# A nanobody against a Photobacterium TonB C-terminal domain

The binder covers a patch where a helix lies beside a strand and its neighbouring loops, offering a mix of hydrophobic side chains, charges and exposed backbone. The target is a TonB C-terminal domain-containing protein from Photobacterium.

Target: MRHFLIVLFIMFSVSACSSRQDECNTVNNCAAKVVNRIQQNLILEQDYYGKKAVVNLSLDNKSNLEYVEVVENNGGPSFEKAIIKAVSSTFPYEPLLTLSESEYSEFMDIKLTITPFK

Starting nanobody: EVQLVESGGGLVQAGGSLRLSCAASGRTDDTLVMGWFRQAPGKERTFVARIWVYGGSTYYADSVKGRFTISRDNAKNTVYLQMNSLKPEDTAIYYCAALVSAGKNFKYDYWGQGTQVTVSS

The two are predicted to dock like this:
């Protein structure tokens, strides 16, 4: 089973007018795009800073979300709900489908570590 | 708590189409997934389709893939099941369900009362 361990760092407010470049063509580039999309969809509250969550998710062969499971969370139920909303809002992500079959397989099971910083 | 009300069931000839609706009310902002299940006479309830409320990811049982389409109108908190190319084996009570917690098992938290679909040969 392949795992994509992503440590999500949110260090400052990002511009709402950031350029849209949604194409990706390598595993590393596509992973960065996925992380960025999850980060943009994650709505943070003051009491999430300094907290940690670990999340497993799976995609089908059309980049649809199959499931998401928060397996560690010291930030409470609202942090868990925010994470699930952010992850589910990120998929489907059609640019992943341009990858070869072996490259795409690296995204079918993803593990995220989420540690918000102020 | 979420209340679910199905509508749109009825009698239809084989090869025909129906569209089911499931209206959600109550505390719907915690809902993560909505889905359709069906129970044929003398059988256990089985999964048909689901949709993630956020992002719109969908998943279908193999028996309906390509014939049925699940969709959602966010403004109305309503989920639809478009059923095309209906077969007599699609005859069942169709139930809408809502999930407010995530996990692999998809233990749906709220259920509607069901709507009958009958497909004549």
């Amino acid at each position: 089973m392949r795992h994509f361990l992503i440590v999500l760092f949110i260090m400052f407010s990002v511009s709402a007018c950031s350029s849209r470049q949604d194409e990706c063509n390598t595993v590393n580039n596509c992973a960065a795009k996925v992380v960025n999309r999850i980060q943009q969809n994650l709505i943070l509250e003051q009491d999430y800073y300094g907290k940690k969550a670990v999340v497993n998710l799976s995609l089908d062969n059309k980049s649809n979300l199959e499931y998401v499971e928060v397996v560690e969370n010291n930030g409470g139920p609202s942090f868990e709900k925010a994470i699930i909303k952010a992850v589910s809002s990120t998929f489907p992500y059609e640019p992943l489908l341009t990858l070869s079959e072996s490259e795409y397989s690296e995204f079918m099971d993803i593990k995220l570590t989420i540690t918000p910083f102020k | 708590e979420v209340q679910l009300v199905e509508s749109g069931g009825g009698l239809v000839q084989a090869g025909g189409s129906l569209r089911l609706s499931c209206a959600a009310s109550g505390r719907t902002d915690d809902t993560l997934v909505m889905g359709w299940f069906r129970q044929a006479p003398g059988k256990e309830r089985t999964f048909v389709a689901r949709i993630w409320v956020y992002g719109g990811s969908t998943y279908y049982a193999d028996s309906v893939k390509g014939r049925f389409t699940i969709s959602r109108d966010n403004a109305k908190n309503t989920v639809y099941l478009q059923m095309n190319s209906l077969k007599p084996e699609d005859t069942a009570i169709y139930y809408c369900a809502a999930l407010v917690s995530a996990g692999k098992n998809f233990k749906y938290d709220y259920w509607g009362q069901g709507t009958q679909v009958t497909v004549s040969s």

All structures and outcomes here come from computation, not experiment. Numbering is sequential along each chain and follows no antibody scheme.

At the start, the binder's CDR1 meets the target helix, with Asp30 forming a salt bridge to Lys81. CDR2 spans the helix, loops and strand, and CDR3 rests on the target's Tyr67. Each step changes the baseline, the best design so far.

## CDR2 across the helix and loops

Step 1 makes Y54L and S57F. The binder's Tyr54 lies against the target's Lys85, Ser88 and Ser89. Its Ser57 sits against the target's Asn64 and Leu65 and hydrogen-bonds to the backbone of Leu65 and Phe91. Predicted engagement of the target wanes sharply. No reliable bound arrangement emerges, and either change could be responsible.

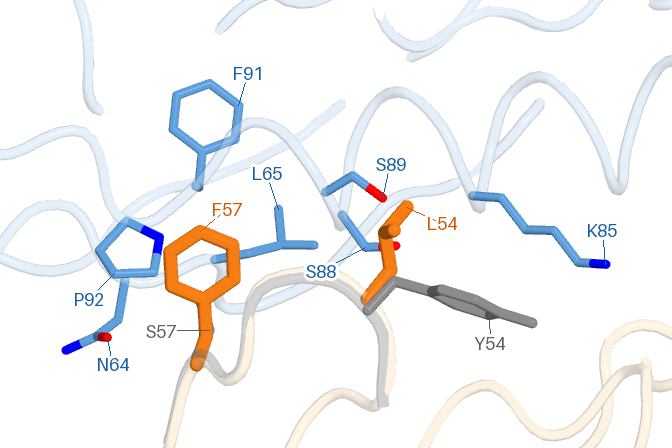
Y54L and S57F are overlaid on the baseline pose, with old side chains gray, new ones orange and target residues, including Leu65 and Ser88, blue. Throughout, dashed lines are the polar contacts of just the one model drawn; the text follows the consensus of the predictions, so the two can differ.

Step 2 pairs S57H with G103W in CDR3, where the glycine only grazes the target's Tyr67 and Val68. The call is that predicted binding is far down. The complex cannot be modelled with confidence, perhaps because both changes put rings where little room exists.

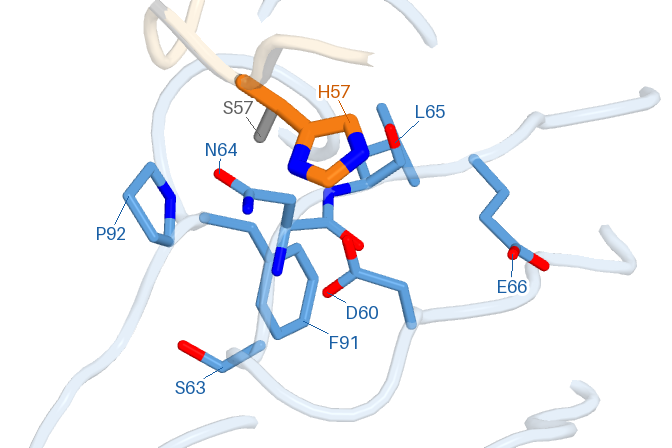
S57H is overlaid on the baseline pose near the target's Asn64, Leu65 and Phe91.

Step 3 combines Y54H with K104V, replacing the tyrosine on the helix and a lysine lying against the target's Tyr67. Modelled affinity worsens greatly. The binder has no dependable placement; both replacements are shorter and may fail to reach their partners.

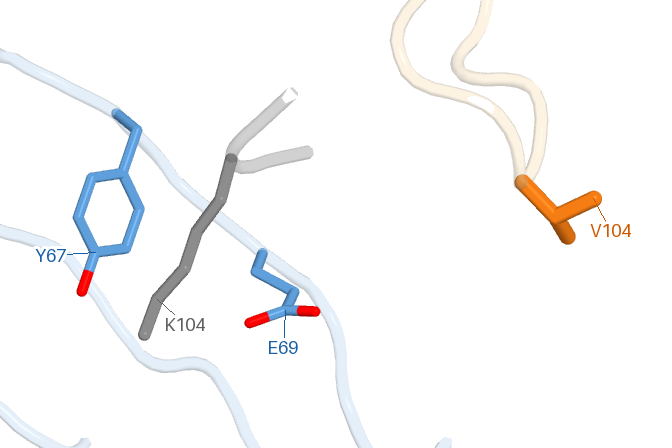
K104V is overlaid on the baseline pose beside the target's Tyr67 and Glu69.

Step 4 returns to the helix-facing tyrosine and the backbone-bonding serine with Y54R and S57F. With these, predicted affinity falls steeply. The pose is again uncertain. Arginine could repel the target's Lys85, but the phenylalanine shared with step 1 may be explanation enough.

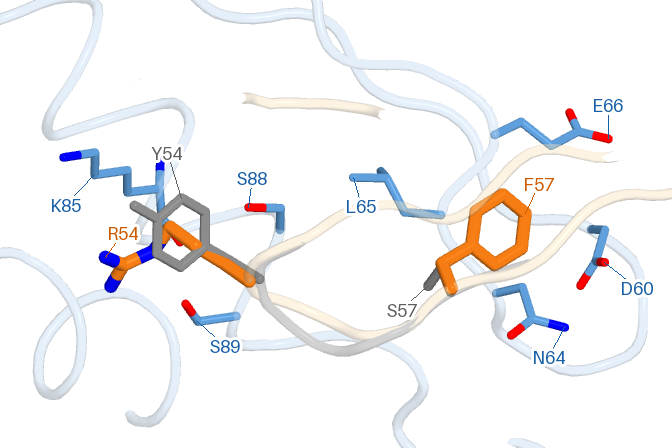
Y54R and S57F are overlaid on the baseline pose near the target's Leu65, Lys85 and Ser88.

Step 5 makes Y54L and G55R, the glycine lightly brushing the target's Ser88, Ser89, Phe91 and Pro92. Computed engagement wanes markedly, leaving no trustworthy pose. Ser57 is intact here, so the lost tyrosine, a crowded arginine, or both are plausible causes.

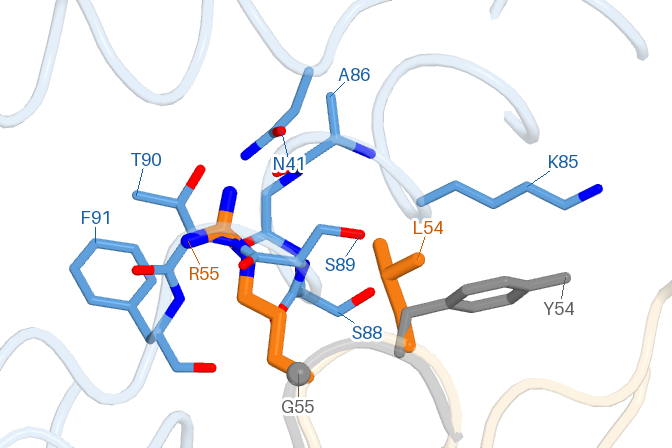
Y54L and G55R are overlaid on the baseline pose near the target's Lys85, Ser88, Ser89 and Phe91.

Step 6 makes S57N alone, at the serine bonded to the target's Leu65 and Phe91 backbone. Binding is predicted to be far down, with no convincing complex. Even this modest, still polar enlargement is poorly tolerated, suggesting a tight site that needs a small hydroxyl side chain.

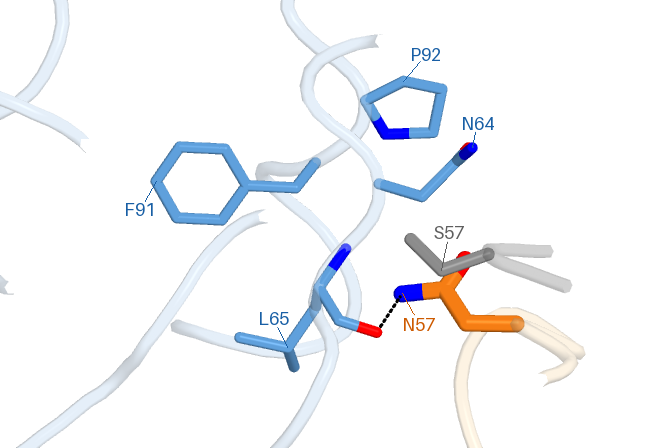
S57N is shown with the target's Asn64, Leu65, Phe91 and Pro92.

Step 7 joins S57Q to W52V. The binder's Trp52 hydrogen-bonds to the target's Leu65 backbone and nestles among Leu65, Tyr67, Val68 and Ser88. Expected affinity worsens severely, and the pose is unresolved. Valine has neither the broad ring nor its hydrogen-bond donor, though glutamine at 57 could be damaging by itself.

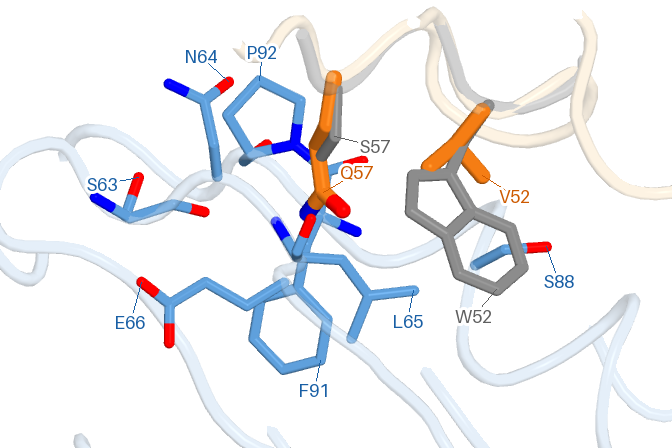
W52V and S57Q are overlaid on the baseline pose near the target's Leu65, Ser88 and Phe91.

Step 8 changes that serine and its neighbour with S57D and T58R; the threonine just skims the target's Asp60 and Asn64. Predicted affinity falls a long way, and no firm placement is found. Aspartate cannot donate a hydrogen bond to backbone carbonyls, which may matter, but its effect is inseparable from the arginine's.

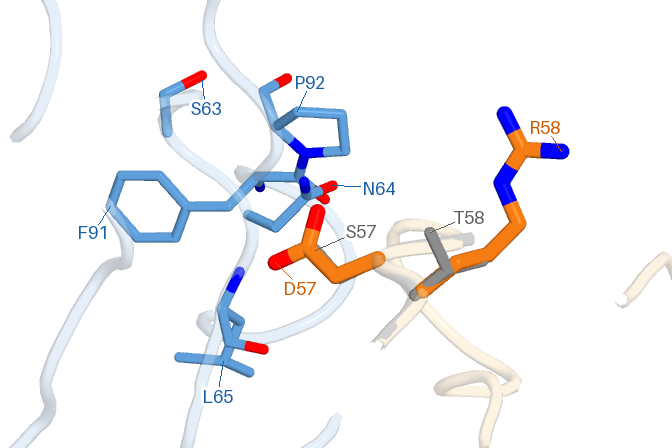
S57D and T58R are overlaid on the baseline pose near the target's Asn64, Leu65 and Phe91.

Step 9 couples S57F with D29V in CDR1, where the aspartate makes only glancing contact with the target's Lys85. Modelled engagement wanes drastically, without a credible pose. This fits the other enlargements of Ser57 and says little about Asp29.

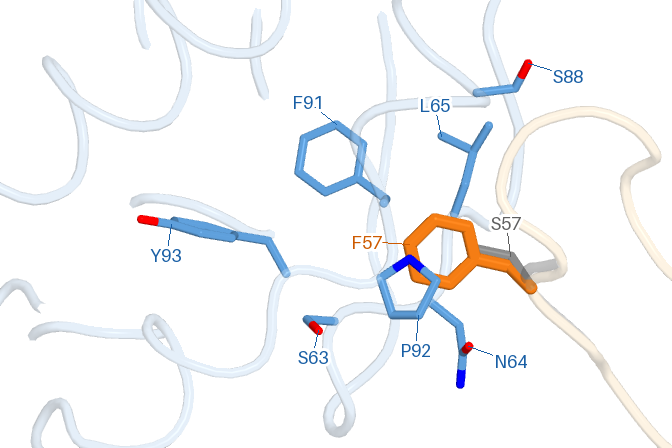
S57F is overlaid on the baseline pose near the target's Asn64, Leu65 and Phe91.

## The strand edge and the helix face

Step 10 makes R50N, shortening a binder arginine that hydrogen-bonds to the backbone of the target's Glu66. The prediction has binding far down, and the complex is uncertain. Asparagine may be too short to reach the strand, or the arginine's length and charge may support the surrounding binder surface.

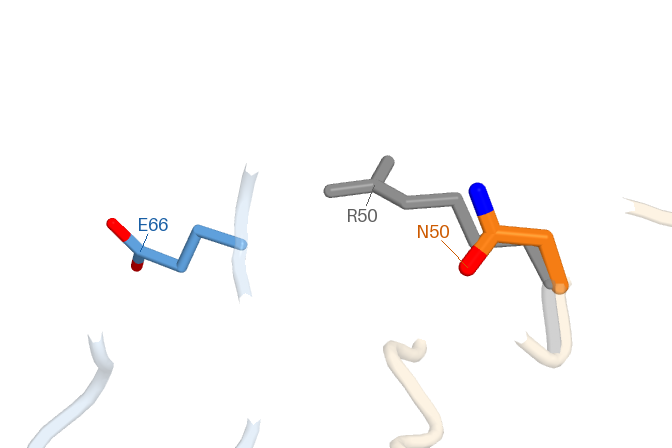
R50N is overlaid on the baseline pose beside the target's Glu66.

Step 11 makes L32Y and V53I. The binder's Leu32 rests on the target's Ile84, while Val53 has no consistent target contact. Predicted affinity improves, and both changes enter the baseline.

Tyr32 still rests on Ile84, and Ile53 stays off the target. The binder's Gly55 gains a backbone-to-backbone hydrogen bond with Ser88, while Tyr54 loses contact with Ser88 and Ser89. Arg50 loses its bond to Glu66, so that bond alone probably does not explain step 10. The ring may cover the helix better, or isoleucine may reshape CDR2.

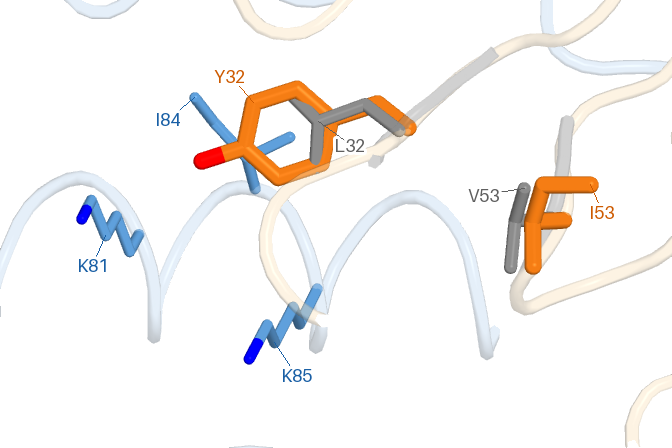
L32Y and V53I are shown with the target's Lys81, Ile84 and Lys85.

Step 12 makes K104E and F106D. The binder's Lys104 lies on the target's Tyr67, and its Phe106 now touches both Glu66 and Tyr67. With these changes, computed affinity falls heavily, and no reliable pose remains. Two carboxylates near the target's Glu66 and Glu69 probably bring repulsion while sacrificing packing.

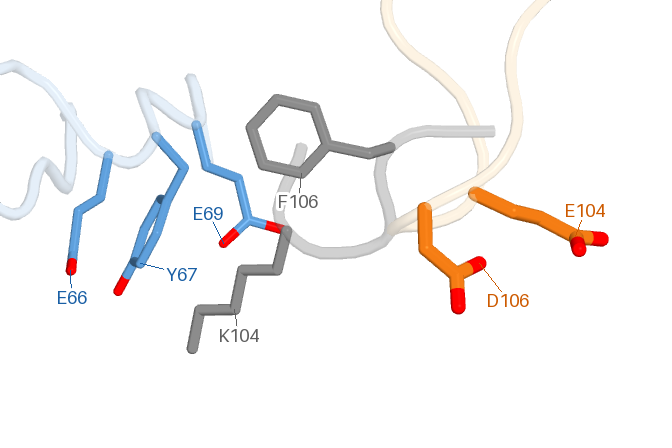
K104E and F106D are overlaid on the baseline pose near the target's Glu66, Tyr67 and Glu69.

Step 13 combines Y32L, reversing the change over the target's Ile84, with G56S, at a glycine that skirts Phe91 and Pro92. Predicted engagement wanes. Both new residues keep the old contacts, and Tyr54 regains Ser88, but Trp52 loses Tyr67 and Gly55 loses its bond to Ser88. Either change might have shifted CDR2.

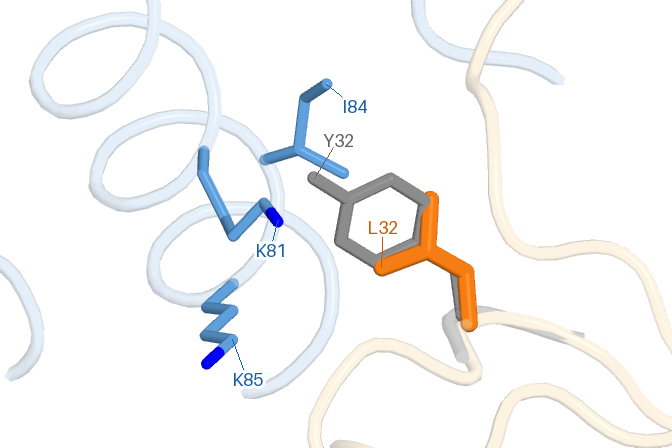
Y32L is shown with the target's Lys81, Ile84 and Lys85.

Step 14 makes Y54V and A102L. In this baseline, Tyr54 leans on the target's Lys85 and Ala102 on its Ile84. The call is for a large drop in predicted binding, with no dependable pose. Leucine may overfill the space between helix and strand, while valine gives up the tyrosine's reach.

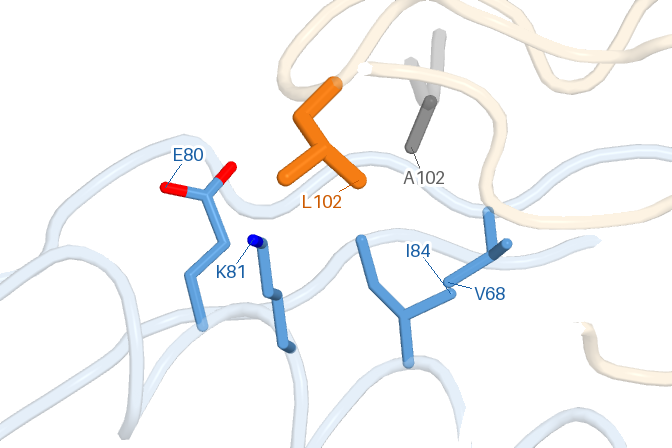
A102L is shown with the target's Val68, Lys81 and Ile84.

## Tyr67, Glu69 and the binder's supporting residues

Step 15 makes K104R alone, at the lysine lying on the target's Tyr67. Modelled affinity is about maintained, and the baseline stays as it is. The arginine lies against Tyr67 and Glu69, hydrogen-bonding to the first and forming a salt bridge with the second, while Tyr54 regains Ser89. Exposed polar bonds compete with water, which may be why they bring no clear gain.

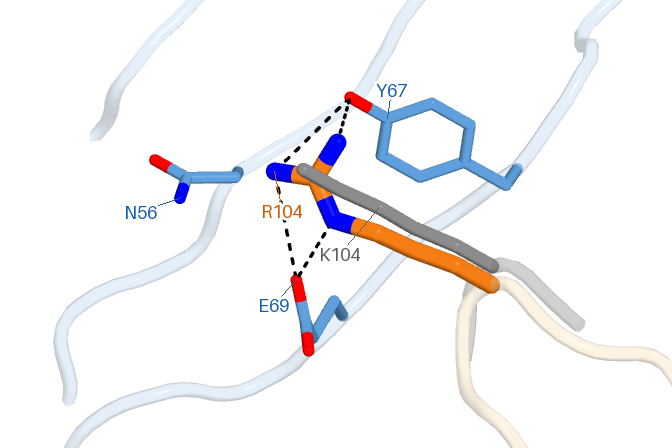
K104R is shown with the target's Asn56, Tyr67 and Glu69.

Step 16 makes T31I, at a CDR1 position with no lasting target contact. With it, predicted affinity rises, and Ile31 joins the baseline. The isoleucine also stays off the target, but Tyr54 picks up Ser89 and Lys104 picks up Glu69. The benefit is presumably indirect, perhaps through the shape of CDR1.

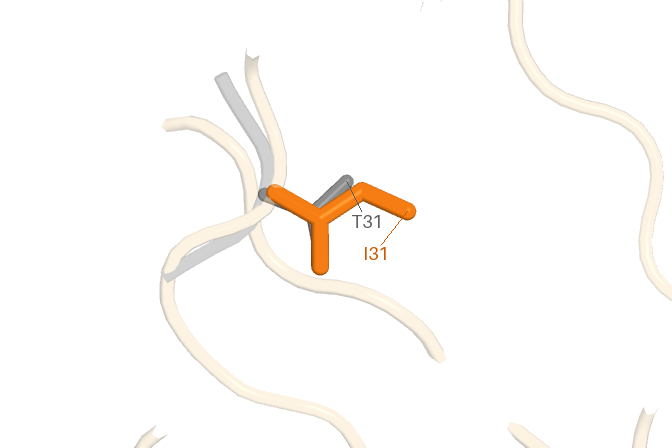
T31I is shown, with no target residue close enough to be drawn.

Step 17 makes L99A and K104R. The binder's Leu99 has no regular target contact, and Lys104 now touches the target's Tyr67 and Glu69. Computed engagement intensifies, and both changes are carried forward.

Arg104 again bonds to Tyr67 and Glu69, while Ala99 remains off the target. The binder's Ala102 gains a backbone-to-backbone hydrogen bond with Val68, and Trp52 gains contact with Glu66. Gly55 loses its bond to Ser88, and Phe106 leaves Tyr67. Since K104R made little difference on the earlier baseline, the smaller alanine may help CDR3 settle against the strand, but L99A is never tested alone.

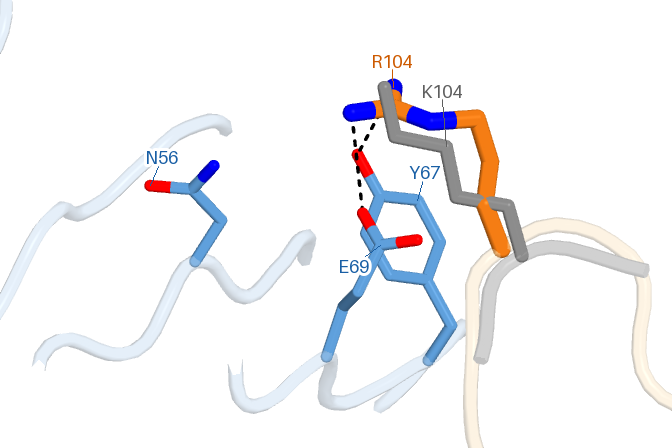
K104R is shown beside the target's Asn56, Tyr67 and Glu69.

Step 18 makes Y32L and I53W, replacing the ring on the target's Ile84 and an isoleucine with no sustained target contact. Predicted binding is down. Leu32 still touches Ile84 and Trp53 stays off the target, but Trp52 loses Glu66. As in step 13, the result is consistent with a preference for tyrosine at 32, though the accompanying change could be responsible.

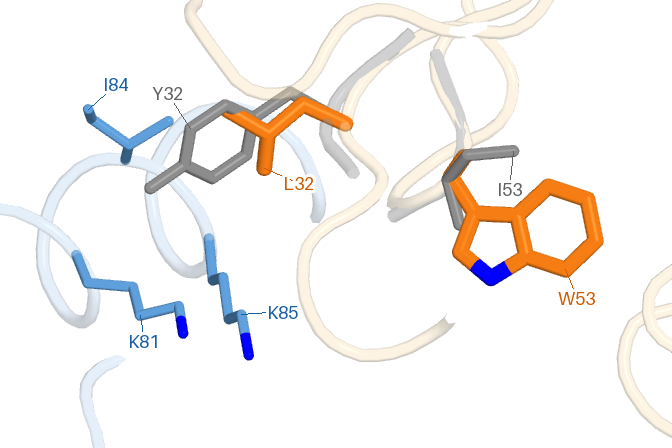
Y32L and I53W are shown with the target's Lys81, Ile84 and Lys85.

## The whole interface

The best design comes from step 17 and carries T31I, L32Y, V53I, L99A and K104R. It is predicted to bind far better than the starting nanobody, with a confidently modelled interface.

Final nanobody: EVQLVESGGGLVQAGGSLRLSCAASGRTDDIYVMGWFRQAPGKERTFVARIWIYGGSTYYADSVKGRFTISRDNAKNTVYLQMNSLKPEDTAIYYCAAAVSAGRNFKYDYWGQGTQVTVSS

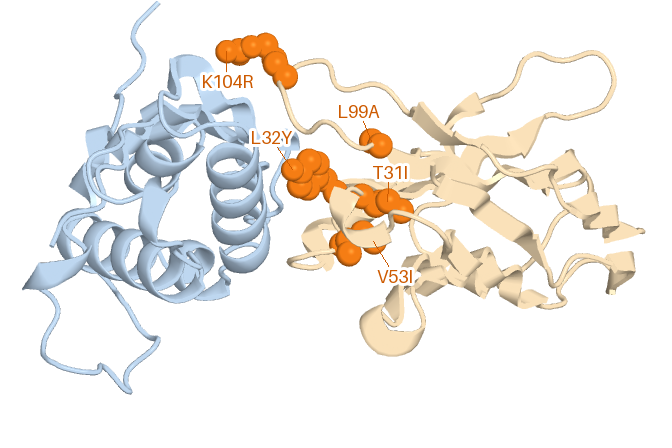
The final complex shows the target in pale blue, the binder in pale orange and the side chains that differ from the start as orange spheres.

The predictions favor a CDR2 that fits closely against the target's backbone. Keep the binder's Ser57 small and able to hydrogen-bond to Leu65, and keep Arg50; asparagine alone at either position is very costly. Trp52 supplies a broad ring across the target's Leu65 to Val68, and Tyr54 covers Lys85, Ser88 and Ser89. Both look worth retaining, although neither is changed in isolation.

On the helix, the favored design places acidic Asp30 by the target's Lys81, with aromatic Tyr32 and small Ala102 on Ile84. On the strand, it uses the backbone of Ala102 to bond with Val68 and a long, positive side chain at 104 to meet Tyr67 and Glu69. Behind the interface, the predictions favor Ile31 and, less certainly, Ile53 and Ala99. They argue against larger residues at 57, paired acids at 104 and 106 and, more tentatively, bulk at 55, 102 and 103.